# Mutational analysis of a nanobody against a DUF6922 domain-containing protein

The starting design was a 123-residue nanobody (VHH), modelled with its CDR2 and CDR3 loops against a DUF6922 domain-containing protein from Bacteroidota. All structures and binding effects described here were predicted by computation, and none was measured.

Target sequence: MKNKDENSKKDIQEEKLSPDISLLRSAVFWDTDINKIDWQKQKRAVIQRVFERGNDFERDVITHFYGSETINRILNEL

Starting design: QVQLQESGGGLVQAGGSLRVSCAASGRTVSDFNMAWFRQAPGKEREFLAAMLSNGDTAYGDSVRGRFTISRDYAKNSVDLQLDGLRPEDTAVYYCAAIGVEKLGYSESNVDYWGQGTQVTVSS

Predicted complex (target, then binder):
């Protein structure tokens, strides 16, 4: 049972490809189509944009998505 | 390192069509978000269209519905079909390669430019 449950979670568990973009205002990304952002390849630019132009809620949204360690590392590099 | 070579510009009457092509060498066009810009005399370079590395496309508002971007892997090129041309479309048309990590299609995001090809639309 336990192995079956973990295999079922593993089989259907998929890594999120994007944050919940409905929680991010399109005005923060005025110069591109938010639906066409590559959230992994463009993560540095996204983090910089949201921390410069986004509100505290939007900052929390992307922090949850990328993780605090990634956010802190990239912000320290800016 | 990539080198970009535009071709296909020329003189065309209003209402006509042209196809401009951007051939890349050194690297494949799918390594970049490839874009077309144009610059009329006395104006800033204007974004027209992009072919993203993954095959998605984006268009500037001024050309939506008239211009069509496409990619040809055999020629390693990105082409822009210019339909319904008007005198105000007269400009130098530039090919651009933008790193896939960049956000937005601003001139400052462009890593490599072609030399441009002149399109002149007569009334």
């Amino acid at each position: 049972m336990k192995n079956k449950d973990e295999n079922s979670k593993k089989d259907i568990q998929e890594e999120k490809l994007s944050p919940d973009i409905s929680l991010l205002r399109s005005a923060v990304f005025w110069d591109t189509d938010i639906n066409k952002i590559d959230w992994q390849k463009q993560k540095r630019a996204v983090i910089q944009r949201v921390f410069e132009r986004g509100n505290d809620f939007e900052r929390d949204v992307i922090t949850h998505f990328y993780g605090s360690e990634t956010i802190n590392r990239i912000l320290n590099e800016l | 390192q990539v080198q970009l070579q535009e071709s296909g510009g020329g003189l065309v009457q209003a209402g006509g069509s042209l196809r401009v092509s951007c051939a890349a060498s050194g690297r494949t066009v799918s390594d970049f978000n490839m874009a077309w810009f144009r610059q009329a005399p006395g104006k800033e370079r204007e974004f027209l269209a992009a072919m993203l590395s993954n095959g998605d496309t984006a268009y500037g508002d001024s050309v939506r519905g008239r211009f069509t971007i496409s990619r040809d892997y055999a020629k390693n090129s990105v082409d822009l079909q210019l339909d319904g041309l008007r005198p105000e479309d007269t400009a130098v048309y530039y090919c651009a390669a933008i790193g896939v990590e960049k956000l937005g299609y601003s001139e400052s995001n462009v890593d490599y430019w072609g030399q441009g090809t002149q399109v002149t639309v007569s009334s």

Residues are numbered sequentially along each chain, without an antibody scheme. In the binder's CDR3, Leu103 sat among target Phe29, Thr32, Ile37, Ala45 and Arg49, Val100 rested against target Lys41, and Lys102 made a backbone hydrogen bond with target Gln42. In CDR2, Thr57 made a backbone hydrogen bond with target Lys36. Each step mutated the template, meaning the best binder design up to that point.

## Step 1: Tyr105Val

When Tyr105Val was introduced into the template, predicted binding declined sharply. Tyr105, in CDR3, had only grazed target Asp31 and Thr32, yet the variant could not be placed reliably on the target. Such light contacts did not explain the size of the loss.

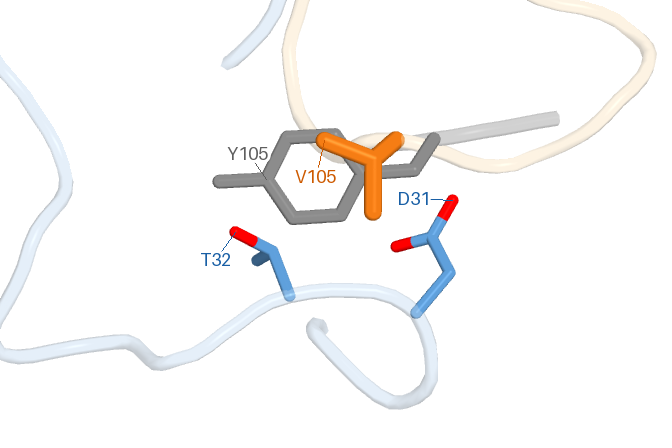
Tyr105Val, with the old side chain in gray, the new one in orange, and target Asp31 and Thr32 in blue. Only one of the repeated predictions is pictured each time, with dashes for its possible hydrogen bonds; only those that persist from model to model count as bonds in the text.

## Step 2: Thr57Ile and Glu101Phe

The computed effect of Thr57Ile with Glu101Phe was roughly neutral. Position 57 lost its hydrogen bond with target Lys36. In CDR3, Phe101 settled against target Lys41, which the glutamate had only brushed, and binder Tyr105 gained a backbone-to-backbone hydrogen bond with target Asp31 and contact with Thr32. Gains and losses may have cancelled, and the template was unchanged.

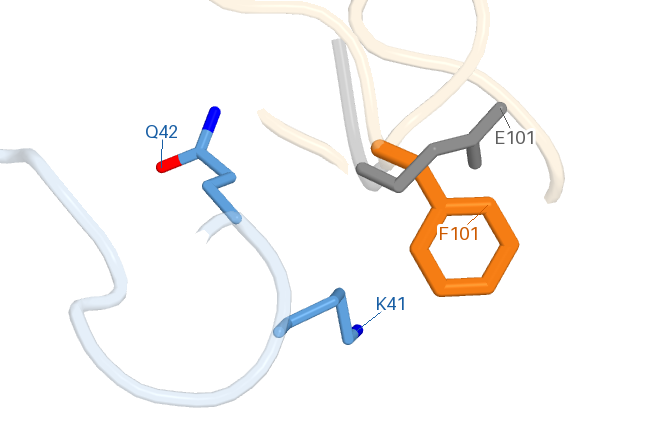
Glu101Phe beside target Lys41 and Gln42.

## Step 3: Leu103Pro

The Leu103Pro variant was predicted to bind far less tightly than the template. Leucine had occupied the largely nonpolar pocket around target Phe29, Ile37 and Ala45, whereas proline gave no dependable pose. Its short ring probably could not reach as far, and may also have distorted the loop.

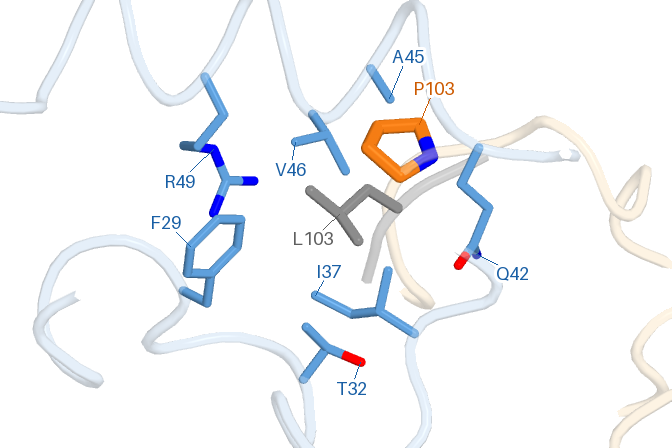
Leu103Pro, overlaid on the earlier pose, among target residues including Phe29, Ile37 and Arg49.

## Step 4: Asp56Thr, Val100Ile, Glu101Asp and Leu103Pro

Given Asp56Thr, Val100Ile, Glu101Asp and Leu103Pro, the model expected greatly diminished binding. Binder Asp56 and Glu101 had been marginal at the interface, while Val100 met target Lys41 and Leu103 held the pocket. No clear binding arrangement emerged. Leu103Pro had caused a large loss alone, so the other mutations could not be judged.

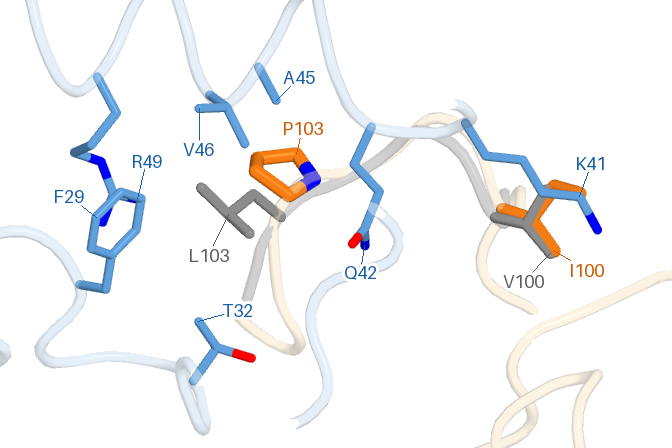
Leu103Pro and Val100Ile, overlaid on the earlier pose, near target Phe29, Lys41 and Ala45.

## Step 5: Leu52Phe

By the model's reckoning, the Leu52Phe variant was a much weaker binder than the template. Leu52, in CDR2, had lain just within reach of target Lys36, and the variant's placement was uncertain. The aromatic ring may have been too bulky, although the contacts did not establish a cause.

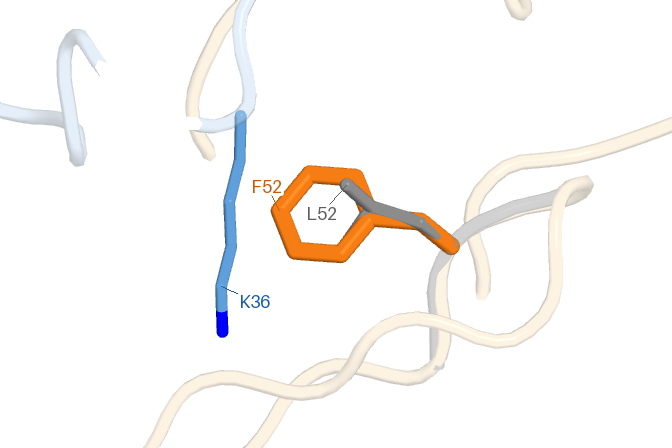
Leu52Phe, overlaid on the earlier pose, beside target Lys36.

## Step 6: Glu101Phe and Leu103Met

When Glu101Phe and Leu103Met were introduced, predicted binding improved. Met103 kept all of leucine's partners and also reached target Val46. As in step 2, Phe101 lay against target Lys41, and Tyr105 engaged target Asp31 and Thr32. The longer, flexible methionine plausibly fitted the pocket better, but it was never tested alone, and step 2 was an imperfect comparison because it included Thr57Ile. This variant became the template.

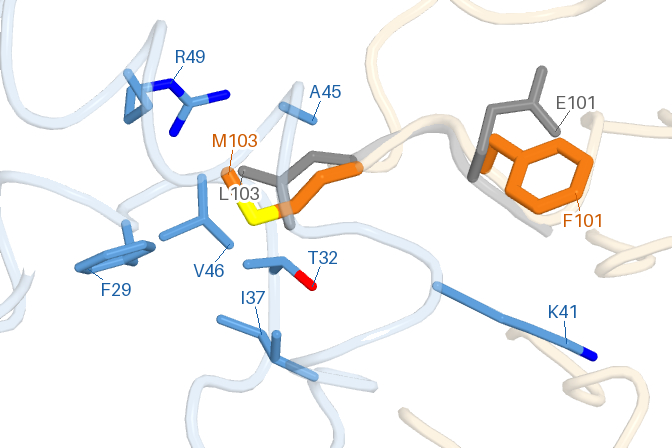
Leu103Met and Glu101Phe with target residues including Phe29, Lys41 and Val46.

## Step 7: Thr28Ser and Val100Pro

The effect of Thr28Ser with Val100Pro, judged against the new template, was a large reduction in computed binding. Thr28, in CDR1, had no lasting contact with the target, whereas Val100 now made a backbone hydrogen bond with target Gln42. The variant had no reliable pose. Position 100 was the likelier cause, although this step did not separate the two.

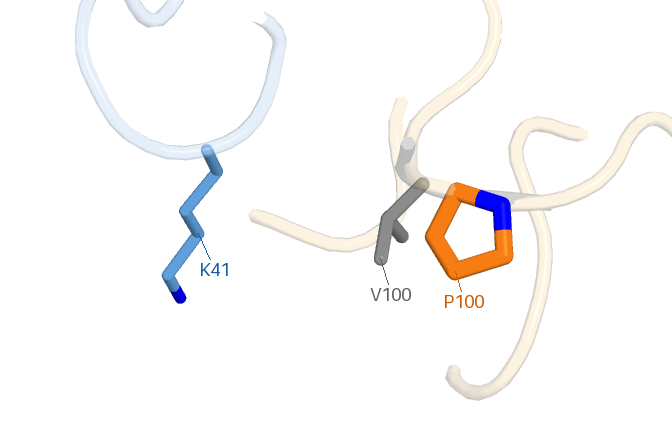
Val100Pro beside target Lys41.

## Step 8: Thr57Leu, Val100Ile, Met103Leu and Gly104Asn

The variant carrying Thr57Leu, Val100Ile, Met103Leu and Gly104Asn was predicted to bind far less tightly than the template. These mutations replaced the residues hydrogen-bonded to target Lys36 and Gln42, the pocket methionine, and a CDR3 glycine that skimmed target Asp31 and Thr32. The complex could not be modelled with confidence, and no single mutation could be blamed.

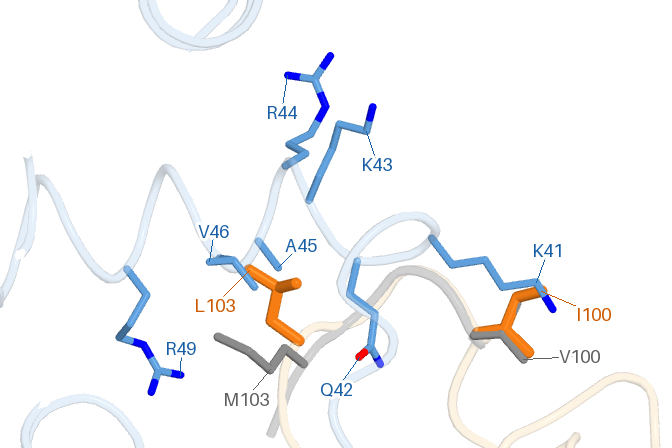
Met103Leu and Val100Ile, overlaid on the earlier pose, with target Lys41 through Val46 and Arg49.

## Step 9: Val100Pro

Given Val100Pro alone, the model expected greatly diminished binding. Proline leaned on target Lys41, but valine's backbone hydrogen bond with target Gln42 was gone. Proline lacks an amide hydrogen and restricts the backbone, which may have suited the loop poorly in this particular pose.

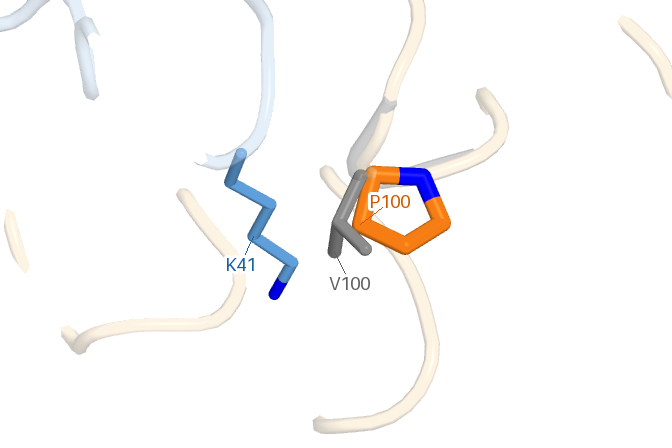
Val100Pro with target Lys41.

## Step 10: Asn54Ser

By the model's reckoning, the Asn54Ser variant was a much weaker binder than the template. Asn54, in CDR2, had made no persistent contact with the target, yet the serine variant found no well-defined position. The contacts left this result unexplained.

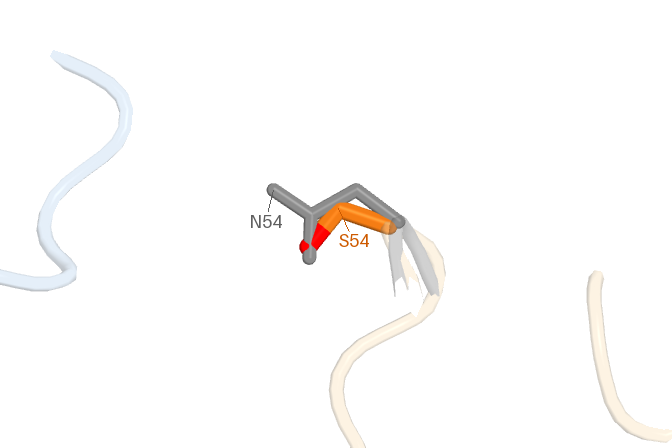
Asn54Ser, overlaid on the earlier pose, with no target residue close enough to draw.

## Step 11: Asn54Ser, Thr57Glu, Val100Pro and Tyr105Val

When Asn54Ser, Thr57Glu, Val100Pro and Tyr105Val were introduced together, predicted binding improved. The pose shifted. Ser54 gained a backbone hydrogen bond with target Asp33, while position 57 gave up its bond with target Lys36 and left the interface. Position 100 exchanged its bond with target Gln42 for light contact with Asp33, Lys36 and Ile37. Val105 retained a backbone hydrogen bond with target Asp31 and rested on that residue, where tyrosine had rested on Thr32.

Elsewhere, binder Phe47, in the framework, met target Trp30, and binder Leu52 closed onto target Asp31 and Thr32. Binder Asp56, Phe101 and Lys102 lost their respective contacts with target Lys36, Lys41 and Gln42.

Three of these mutations had each caused a large predicted loss alone, so their value apparently depended on the combination and its shifted pose. Thr57Glu was not tested separately and could not be given the credit. All four were carried forward.

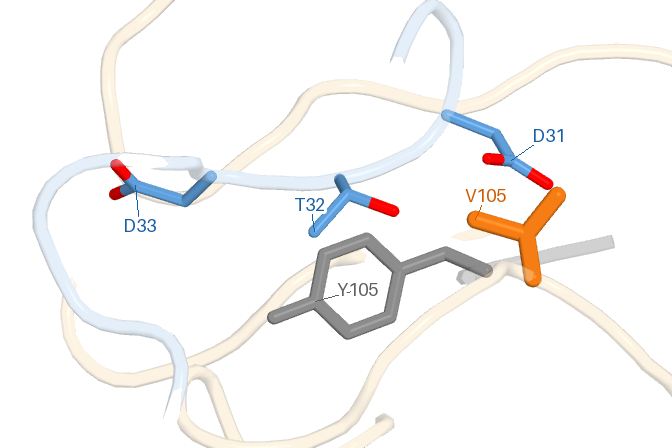
Tyr105Val beside target Asp31, Thr32 and Asp33.

## Step 12: Ser30Asp, Ser53Pro, Pro100Leu and Val105Tyr

The computed effect of Ser30Asp, Ser53Pro, Pro100Leu and Val105Tyr was a large reduction in binding. Binder Ser30 and Pro100 had brushed target Lys36, while Ser53 and Val105 had hydrogen-bonded with target Asp33 and Asp31, respectively. No trustworthy pose remained. Proline at 53 could not donate a hydrogen bond, which was one possible cause among several.

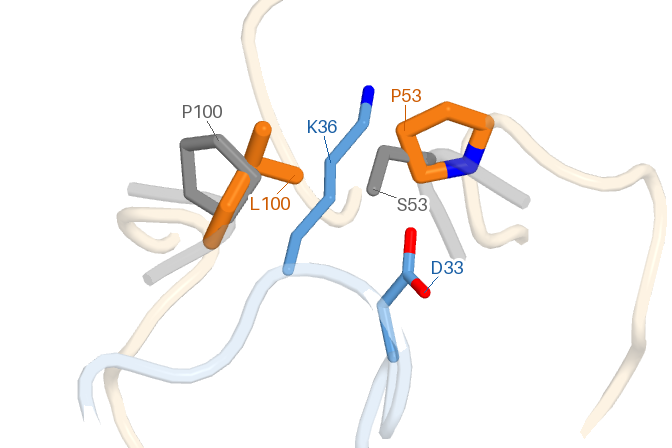
Pro100Leu and Ser53Pro, overlaid on the earlier pose, near target Asp33 and Lys36.

## Step 13: Gly99Ser

The Gly99Ser variant was predicted to bind more tightly than the template. Neither residue at this CDR3 position held a contact with the target, and binder Met103 lost its contact with target Ile37, so the interface did not explain the gain. Serine may have steadied the loop by limiting backbone flexibility. The mutation joined the template.

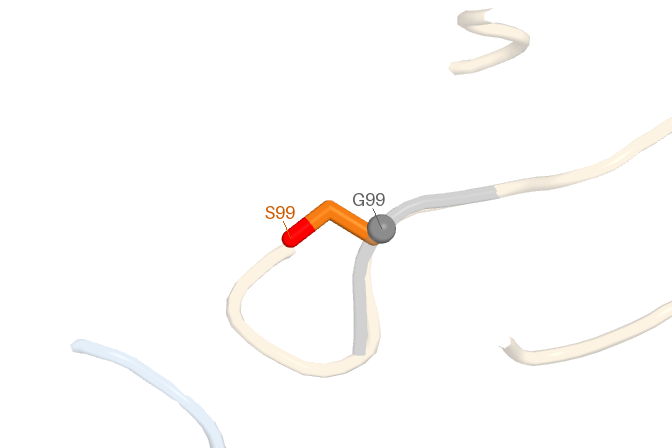
Gly99Ser, with no target residue near enough to show.

## Step 14: Leu52Tyr

Given Leu52Tyr, the model expected greatly diminished binding. Leu52 had fitted against target Asp31 and Thr32, and the tyrosine variant could not be positioned reliably. Together with Leu52Phe in the earlier pose, this suggested that position 52 accommodated aromatic rings poorly.

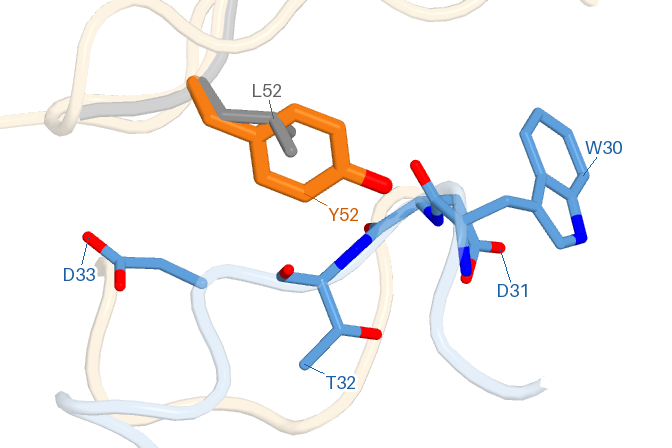
Leu52Tyr, overlaid on the earlier pose, with target Trp30 through Asp33.

## Step 15: Gly104Lys

By the model's reckoning, the Gly104Lys variant was a much weaker binder than the template. Gly104 had made a backbone hydrogen bond with target Thr32. The variant adopted a different pose, in which lysine had no stable partner on the target. Glycine probably allowed a close backbone approach that a long side chain prevented.

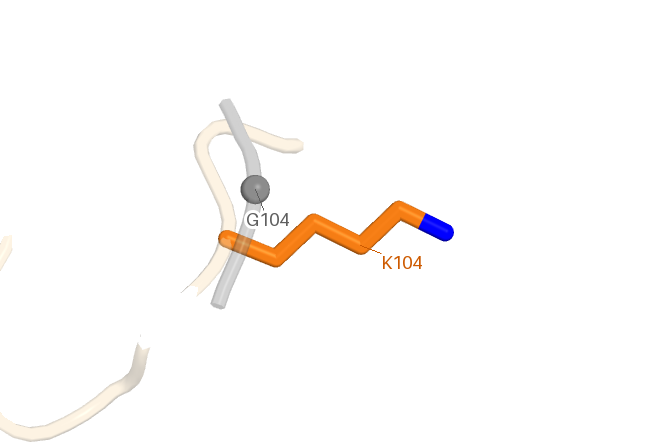
Gly104Lys, with the old binder overlaid on the new pose and no target residue close enough to draw.

## Step 16: Met103Leu and Val105Tyr

When Met103Leu and Val105Tyr were introduced, predicted binding declined sharply. Leu103 still occupied the pocket but lacked methionine's backbone hydrogen bond with target Gln42. Tyr105 again bonded with target Asp31 and lay on Thr32.

The pose shifted toward the earlier pattern of contacts. Binder Phe101 and Lys102 regained target Lys41 and Gln42, while binder Phe47 and Leu52 parted from target Trp30, Asp31 and Thr32. Met103, Val105 or both therefore seemed to support the arrangement reached in step 11.

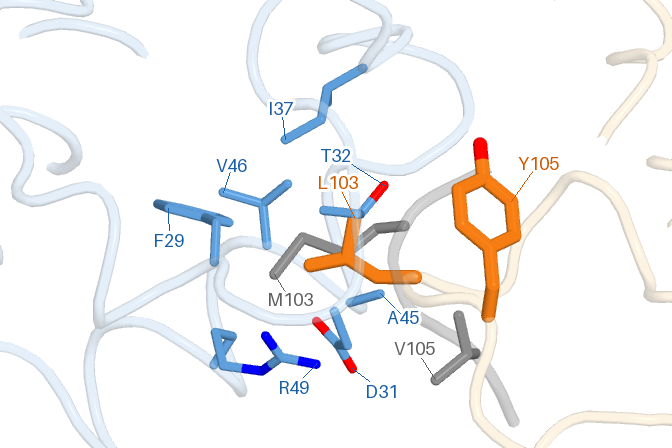
Met103Leu and Val105Tyr with target residues including Phe29, Asp31, Thr32 and Val46.

## Step 17: Pro100Lys

The effect of Pro100Lys, judged against the template, was a large reduction in predicted binding. Pro100 had rested against target Lys36, and the variant yielded no convincing complex. Repulsion between the two lysines or loss of proline's rigidity could have been responsible.

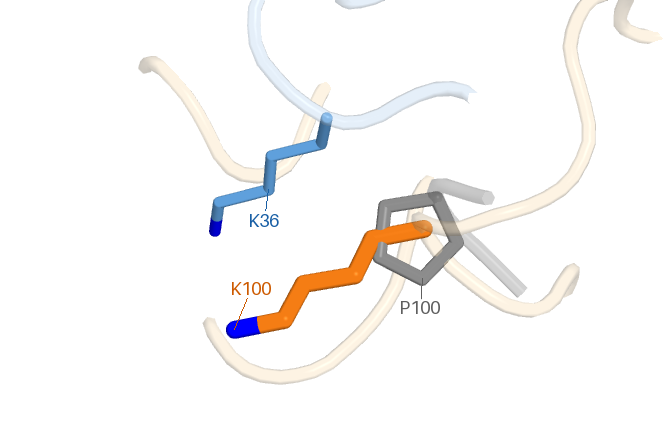
Pro100Lys, overlaid on the earlier pose, beside target Lys36.

## Step 18: Leu52Lys, Ser54Asn, Pro100Leu and Met103Val

The variant carrying Leu52Lys, Ser54Asn, Pro100Leu and Met103Val was predicted to bind far less tightly than the template. The replaced residues had engaged target Asp31, Thr32, Asp33, Lys36 and the pocket, and the variant's pose was unresolved. Valine may have been too short for the pocket, but the individual effects could not be separated.

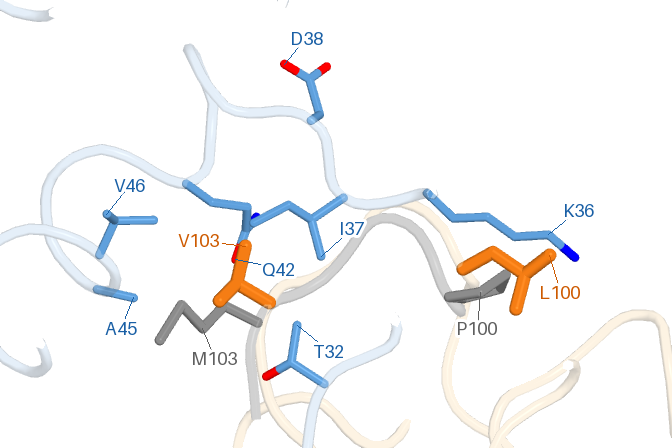
Met103Val and Pro100Leu, overlaid on the earlier pose, near target Lys36, Gln42 and Val46.

## The final design and the target's preferences

The best design was the template from step 13, carrying Asn54Ser, Thr57Glu, Gly99Ser, Val100Pro, Glu101Phe, Leu103Met and Tyr105Val. It was predicted to bind far better than the starting design, and its interface was modelled with confidence.

Final design: QVQLQESGGGLVQAGGSLRVSCAASGRTVSDFNMAWFRQAPGKEREFLAAMLSSGDEAYGDSVRGRFTISRDYAKNSVDLQLDGLRPEDTAVYYCAAISPFKMGVSESNVDYWGQGTQVTVSS

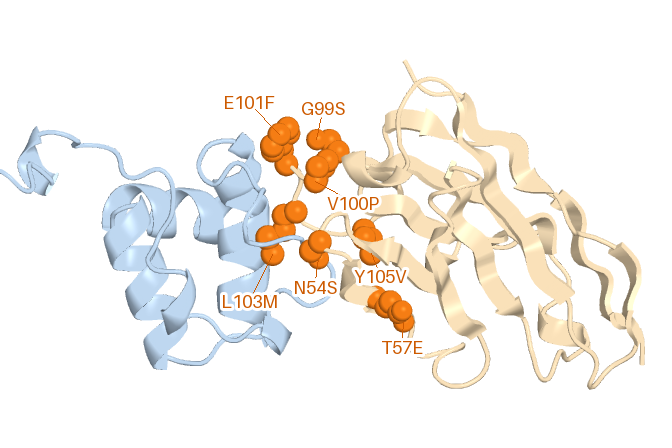
The whole final complex, with the target in pale blue, the binder in pale orange, and side chains that differ from the start as orange spheres.

The predictions favored a long, flexible, nonpolar side chain at binder position 103, where methionine lay against target Phe29 and the helical residues Gln42, Ala45, Val46 and Arg49. Nearby, binder Pro100 and Phe101 set their rings against target Lys36, and the backbone of Phe101 paired with that of target Asp38. Serine was preferred to glycine at binder position 99, despite having no direct partner.

Along the target loop from Trp30 to Asp33, the favored design combined nonpolar packing with hydrogen bonds, mostly involving backbone. Binder Phe47 and Ala58 met target Trp30, and the aliphatic Leu52 covered target Asp31 and Thr32. Small binder residues supplied the bonds: Ser53 and Ser54 to target Asp33, Gly104 to target Thr32, and Val105 to target Asp31.

The predictions disfavored aromatic residues at binder position 52, proline at 103, and lysine at 100 or 104. They favored Ser54, Pro100 and Val105 when these arrived together with Glu57, and argued against introducing any of the three alone.